Engineer: This site on a Streptomyces metalloregulator, an ArsR/SmtB family transcription factor, mixes exposed hydrophobic side chains with acids and arginines. How does an antibody cover the greasy parts while satisfying the charges around them?

The target sequence is: MDAQQTRAAVAVLKALADPTRFTVLWELGRGERPVGELAELAGVQVAAVSQHLARLRSAGLVVSRREGTRIYYRAAGDHVRALLEDAFLVAGAVADSPGARRRPGPDA

The starting Fv is: VH: QVQLVQSGAEVKKPGASVKVSCKAFGYTFNRDLIHWVRQAPGQGLEWVGWIALKYGYARYAQKFQGRVTMTRDTSISTAYMELSRLRSDDTAVYYCARMLGLISGSGLDYWGQGTMVTVSS VL: DIQMTQSPSSVSASVGDRVTIACQASQSIYNYLNWYQQRPGKAPQLLIYKASTLQSGVPSRFSGSGSGTDFTLTINSLQPEDFATYYCQQDYTLSWTFGGGTKLEIK

Predicted structure:
């Protein structure tokens, strides 16, 4: 793997390395959404979500379309959904590994 | 074509455990999840939990937390659900069902034939 | 958990009728709503996902609509094989929930 391939892979990971941006992209992997809805889901202002979406778009992880005065976003493809799923499930598996203490309890 | 085949009917006494299997044919486990859904006689569908087959990570409905364990053996394309400390109101048909991916939003597209579990004294 | 309420709990109808079945979520689930058909003695089968997308092999007389909290399954020309129980199910959260079901009976 050459240096350019390493930088490209790291750029994708850096685009996901923010809890709000990860949450926004997760919701976009589940379906197409307008910016206002994403702001509500992420609990932040529209301007902040627009900055996150710009970073995700720059990394090639989302695409958009216009419908009248609204802009809709979606994940760029199944490869993005797979990446998000792996990140979530790897984190879950790490928390369950030997030596890791899961929180016991009657709820999930 | 995808097919899920479940183990046969079980009769158990209260306090016992049951382990139901669900073998997949027609595909190799990858990003798929197996959900377990039960249906008591004359009643509706109740979600028990899911297991992500690639990583073995599972999530359970709160009602079953602490009594259910979901596992899999990828070498034989088989998922398992074990329910412990059985009571009479656990009597139900237990279904396994496939979901293509965690985020996919494509529903439970293939179902096993169901396994009747009867809990009686 | 997100509660899913179906109405009616049962409906009687004749072959050829148009039937609608309602499903209501306790909070917005956007379009993450699936419909299943269960014929007597059989496992459920997926009819519709993402509120309105027909599963492969499902006849076009079935349609789904709605978003947010209110959803509808419609059968436009009821056939004998459509007499079954219908369930809605949300997959918006990681803890799935089903509606209580609607039994469609022959009049």
């Amino acid at each position: 793997m050459d240096a350019q391939q390493t930088r490209a892979a790291v750029a994708v990971l850096k685009a996901l390395a923010d809890p709000t941006r990860f949450t926004v992209l997760w919701e976009l992997g589940r379906g197409e959404r307008p910016v206002g809805e994403l702001a509500e889901l992420a609990g932040v202002q529209v301007a902040a979500v627009s900055q996150h979406l710009a970073r995700l778009r720059s990394a090639g992880l989302v695409v958009s379309r216009r419908e009248g005065t609204r802009i809709y976003y979606r994940a760029a493809g199944d490869h993005v959904r797979a990446l998000l799923e792996d990140a979530f499930l790897v984190a879950g598996a790490v928390a369950d590994s030997p030596g890791a203490r899961r929180r016991p309890g009657p709820d999930a | 074509q995808v097919q899920l085949v479940q183990s046969g009917a079980e009769v158990k006494k209260p306090g016992a455990s049951v382990k139901v299997s669900c073998k997949a044919f027609g595909y190799t486990f990858n990003r798929d999840l197996i959900h377990w859904v039960r249906q008591a006689p004359g009643q509706g569908l109740e979600w028990v939990g899911w297991i992500a087959l690639k990583y073995g990570y599972a999530r359970y409905a709160q009602k079953f937390q602490g009594r259910v364990t979901m596992t899999r053996d990828t070498s034989i394309s088989t998922a398992y659900m074990e329910l412990s400390r059985l009571r009479s109101d656990d009597t139900a048909v237990y279904y396994c069902a496939r979901m293509l991916g965690l985020i996919s939003g494509s529903g439970l597209d293939y179902w096993g034939q169901g396994t009747m579990v009867t809990v009686s004294s | 958990d997100i509660q899913m309420t179906q109405s009616p709990s049962s409906v009687s109808a004749s072959v050829g009728d148009r039937v609608t079945i309602a499903c209501q979520a306790s909070q917005s689930i956007y379009n993450y709503l699936n419909w299943y058909q269960q014929r007597p003695g059989k496992a459920p089968q997926l009819l519709i996902y993402k509120a309105s997308t027909l599963q492969s092999g499902v006849p076009s007389r079935f349609s789904g609509s709605g978003s947010g909290t209110d959803f509808t399954l419609t059968i436009n020309s009821l056939q004998p094989e459509d007499f079954a129980t219908y369930y809605c199910q949300q997959d918006y959260t990681l803890s799935w929930t089903f509606g209580g079901g609607t039994k469609l009976e022959i009049k």

Analyst: All structures and outcomes here are computed predictions, not measurements. Numbering is sequential along each chain; H: and L: mark the antibody's heavy and light chains, and target residues have no prefix.

Initially, H:Leu102 and H:Ile103 in CDR-H3 lie against Trp26 and Glu85. CDR-H2 covers Asp86 and Leu89, while the light chain faces Arg30, Arg33 and Leu41. Each candidate is compared with the parent, the best design so far.

Engineer: What does L:Y92H do in CDR-L3?

Analyst: It is predicted to be neutral, so the parent stays. Histidine loses tyrosine's contact with Leu41 but keeps the backbone hydrogen bond to Arg30, suggesting that this packing is dispensable.

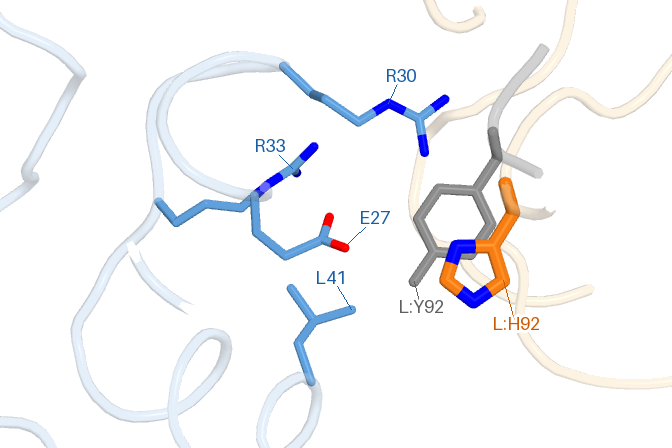
L:Y92H near Arg30 and Leu41, with the old side chain gray, the new one orange and target residues blue. Dashes in these pictures mark polar contacts in a single prediction; the text counts only contacts that most of the models share.

Engineer: How about H:Y55S, H:L102R, H:I103Y and L:Y92F together?

Analyst: They are predicted to be severely damaging, and no reliable pose emerges. In the parent, H:Tyr55 in CDR-H2 hydrogen-bonds to Asp86 and covers Leu89 and Val90. Removing that ring while putting charge and bulk into the hydrophobic CDR-H3 tip plausibly disrupts both patches, though no replacement is isolated.

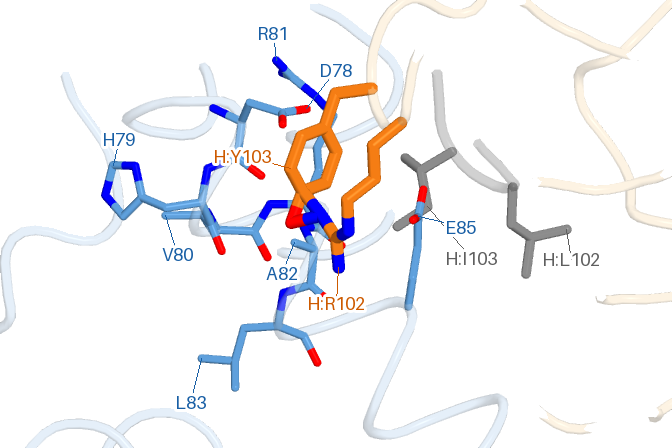
H:I103Y and H:L102R overlaid on the parent's pose, near Arg81, Ala82 and Glu85.

Engineer: And L:Y30F in CDR-L1?

Analyst: The modelled interaction gets stronger, and this becomes the parent. The ring still touches Glu37 and Leu41 and now reaches Glu40. Hydrogen bonds also appear from L:Asn31 to Arg33 and from L:Lys50 to the Arg30 backbone. Dropping the hydroxyl may let the light chain settle closer.

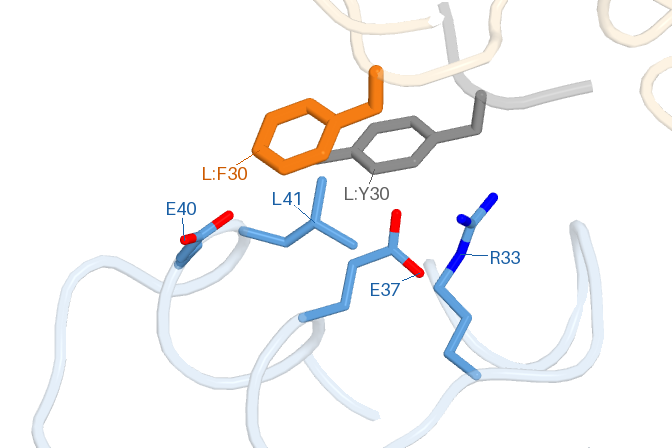
L:Y30F beside Glu37, Glu40 and Leu41.

Engineer: What happens with H:I103F?

Analyst: It is predicted to be deleterious. Phenylalanine meets the same residues as isoleucine, including Trp26, Arg81 and Leu84, but loses the backbone hydrogen bond to Glu85. The new light-chain hydrogen bonds disappear too, as does the salt bridge from H:Arg31 in CDR-H1 to Asp78. The larger side chain probably displaces the loop.

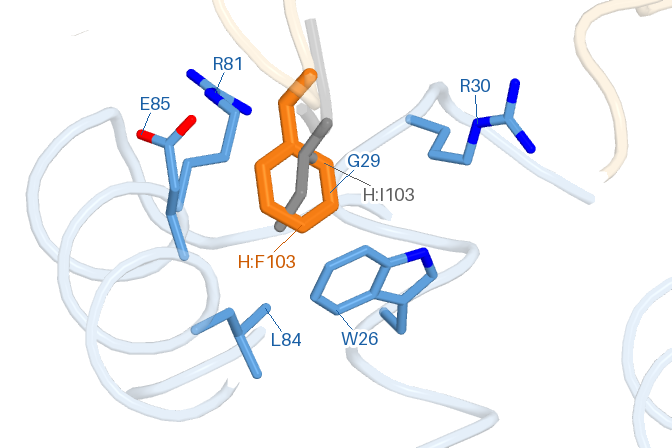
H:I103F among Trp26, Arg81, Leu84 and Glu85.

Engineer: What of H:R31K, H:Y55D, L:F30P and L:L94I?

Analyst: The modelled interaction gets much weaker. The antibody cannot be placed with confidence, so the new contacts are unknown. Aspartate in place of H:Tyr55 could repel Asp86, and proline removes the ring lying on Leu41, but either explanation is an inference.

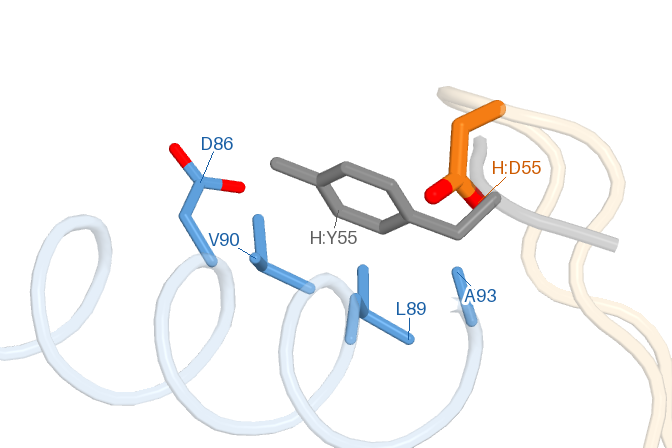
H:Y55D near Asp86, Leu89 and Val90.

Engineer: Suppose the replacements are H:R31Y, H:A52L, H:Y55W and H:S104T?

Analyst: That candidate is predicted to be strongly deleterious, again with an uncertain pose. Tyrosine cannot reproduce the salt bridges from H:Arg31 to Asp78 and Glu85. Enlarging both H:Ala52 and H:Tyr55 may also crowd Leu89, which both already touch.

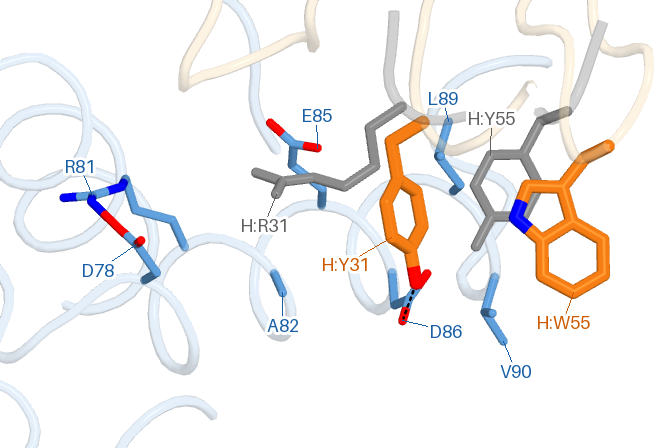
H:Y55W and H:R31Y with Asp78, Glu85, Asp86 and Leu89.

Engineer: How do H:Y57A, H:G101Y, L:F30Y and L:Y32L fare?

Analyst: The modelled interaction weakens. L:Leu32 still rests on Arg30 but cannot make tyrosine's hydrogen bonds to Glu27 and Arg33. H:Ala57 gives up Gly92 and Asp96, L:Tyr30 loses Glu40, and H:Tyr101 only grazes the target. Together, these losses seem to outweigh what is added.

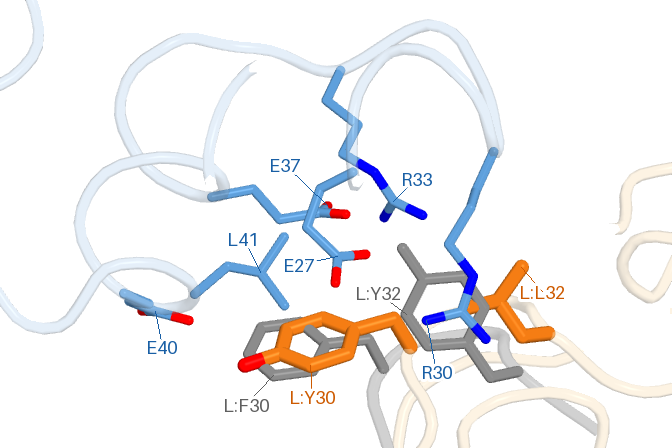
L:Y32L and L:F30Y facing Glu27, Arg30, Arg33 and Leu41.

Engineer: What about H:R31N, H:Y55I, H:I103E and L:K50D?

Analyst: The modelled interaction gets far weaker, leaving no dependable pose. Glutamate would put a charge where H:Ile103 nestles against Trp26 and Leu84, close to acidic Glu85. The H:Arg31 charge and H:Tyr55 hydroxyl are also removed, as is the CDR-L2 lysine that bonds to the Arg30 backbone, so several causes are possible.

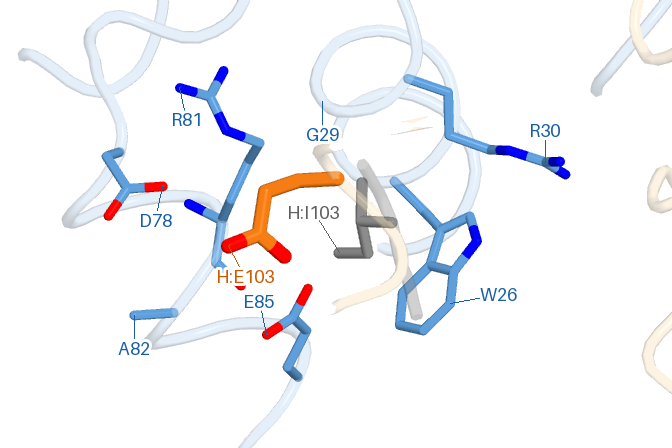
H:I103E overlaid on the parent's pose, near Trp26, Arg81 and Glu85.

Engineer: And H:Y57D, H:G105P, L:N31D and L:D91E?

Analyst: The set is predicted to be beneficial and is carried forward as the new parent. L:Asp31 turns a hydrogen bond with Arg33 into a salt bridge, and H:Pro105 in CDR-H3 leans on Arg30, where glycine makes no lasting contact. H:Asp57 trades Gly92 and Asp96 for Leu89 and a hydrogen bond to the Ala93 backbone. L:Glu91 keeps the backbone bond to Arg30 but loses the salt bridge here. A better fit around the arginines is plausible, though the credit belongs to the group.

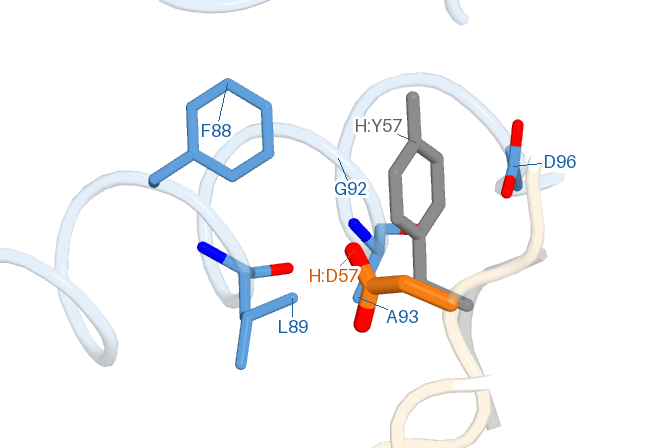
H:Y57D near Leu89, Gly92, Ala93 and Asp96.

Engineer: What does H:L102W do?

Analyst: It is predicted to be severely damaging. Tryptophan keeps leucine's contacts with Trp26, Glu85, Phe88 and Leu89, including the backbone hydrogen bond, so the contacts do not explain the drop. The indole may simply be too bulky.

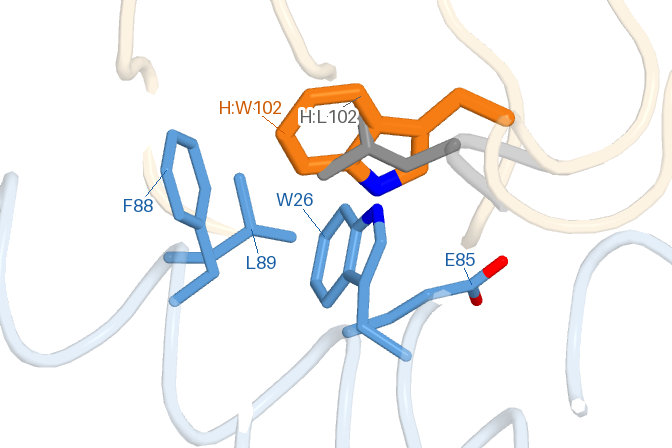
H:L102W among Trp26, Glu85, Phe88 and Leu89.

Engineer: What about H:Y55F, H:I103E, H:P105S and L:Y32E?

Analyst: They are predicted to be highly deleterious, and the pose is unresolved. Phenylalanine lacks the hydroxyl for Asp86, glutamate again replaces hydrophobic H:Ile103, and L:Glu32 could repel Glu27. Their separate effects are unknown.

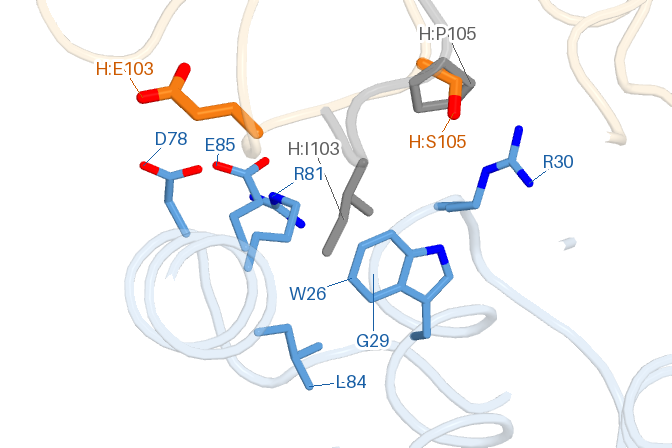
H:I103E and H:P105S overlaid on the parent's pose, near Trp26, Arg30 and Glu85.

Engineer: And H:G101S alone?

Analyst: It is predicted to be tolerated, without displacing the parent. Serine hydrogen-bonds to Glu85, which glycine only brushes. Meanwhile H:Arg31 swaps Asp78 for Asp86 and L:Phe30 leaves Glu37, perhaps offsetting the new bond.

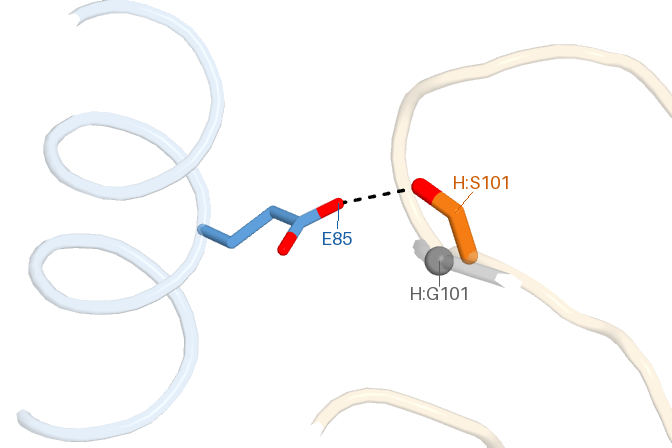
H:G101S beside Glu85.

Engineer: How do H:I103F, L:D31H, L:E91P and L:T93N compare?

Analyst: The modelled interaction gets weaker. H:Phe103 again lacks the backbone bond to Glu85, L:His31 forfeits the Arg33 salt bridge, and H:Pro105 comes off Arg30. L:Pro91 preserves its backbone bond, while L:Asn93 loses only glancing contacts.

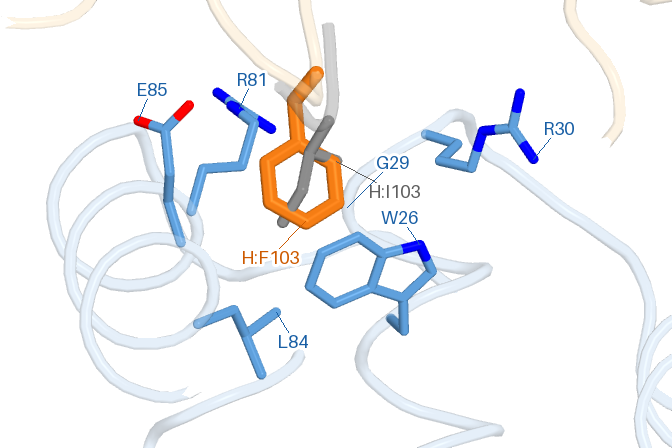
H:I103F with Trp26, Arg30, Leu84 and Glu85.

Engineer: What comes of H:M99Q, H:L100E, H:G101S and L:Y92H?

Analyst: This candidate is predicted to be advantageous and becomes the parent. H:Ser101 adds its Glu85 bond, and L:His92 holds Arg30 while releasing Ala108. Each is neutral alone in an earlier candidate, and the other two positions make no lasting contact with the target before or after. The contacts leave the gain unexplained; an effect on the shape of CDR-H3 is possible.

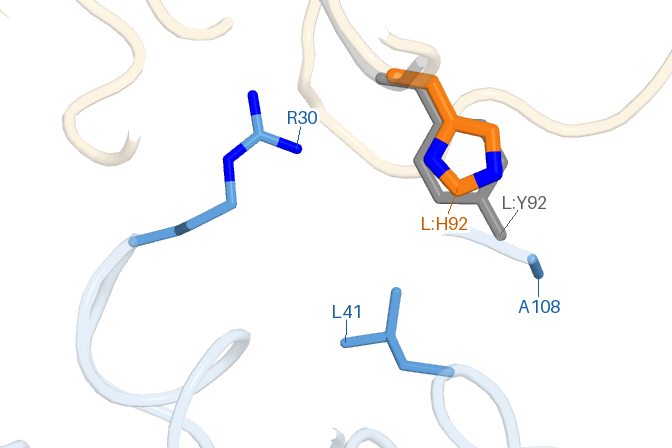
L:Y92H near Arg30, Leu41 and Ala108.

Engineer: And H:D57Y, H:P105G, L:F30Y and L:H92Y?

Analyst: Restoring these starting residues makes the modelled interaction much weaker. Arg30 loses the proline's packing and its bonds to the backbones of L:His92 and H:Ile103. H:Tyr57 moves from Leu89 to Gly92 and Asp96, and L:Tyr30 from Glu40 to Glu37. A looser hold on Arg30 is a likely contributor.

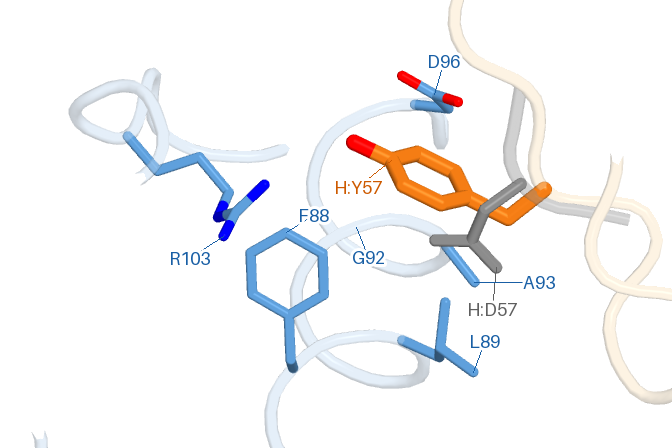
H:D57Y near Leu89, Gly92 and Asp96.

Engineer: Which design is best overall?

Analyst: The one carrying H:Y57D, H:M99Q, H:L100E, H:G101S, H:G105P, L:Y30F, L:N31D, L:D91E and L:Y92H. Its modelled interaction is far stronger than the starting design's, with a confident interface.

Its sequence is: VH: QVQLVQSGAEVKKPGASVKVSCKAFGYTFNRDLIHWVRQAPGQGLEWVGWIALKYGDARYAQKFQGRVTMTRDTSISTAYMELSRLRSDDTAVYYCARQESLISPSGLDYWGQGTMVTVSS VL: DIQMTQSPSSVSASVGDRVTIACQASQSIFDYLNWYQQRPGKAPQLLIYKASTLQSGVPSRFSGSGSGTDFTLTINSLQPEDFATYYCQQEHTLSWTFGGGTKLEIK

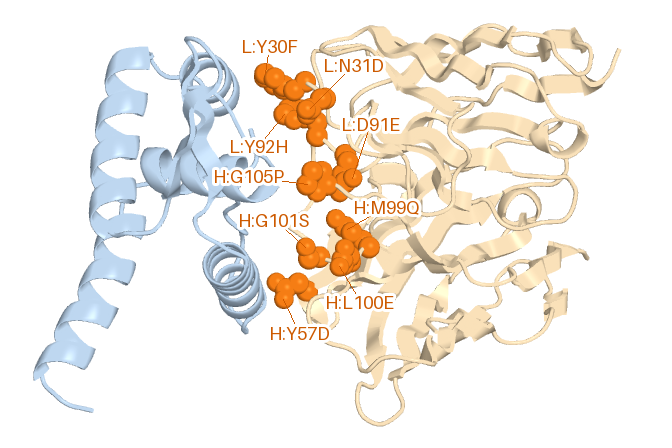
The final complex, with the target pale blue, the binder pale orange and changed side chains as orange spheres.

Engineer: What does this target want from a binder?

Analyst: The predictions favor aliphatic H:Leu102 and H:Ile103 against Trp26, with their backbone bonded to Glu85. Around them, H:Arg31 pairs with Asp78 and Glu85, H:Lys54 pairs with Asp86, and H:Tyr55 both bonds to Asp86 and covers Leu89.

Across the site, they favor L:Phe30 on Leu41 and L:Tyr32 bonding to Glu27 and Arg33. Acidic L:Asp31 and L:Glu91, which end up in salt bridges with Arg33 and Arg30 respectively, and H:Pro105 against Arg30 are supported as part of a group.

The predictions argue most directly against aromatic bulk at the CDR-H3 tip. Charge there, or replacing H:Arg31 or H:Tyr55, also looks unfavorable, though only combined replacements support that.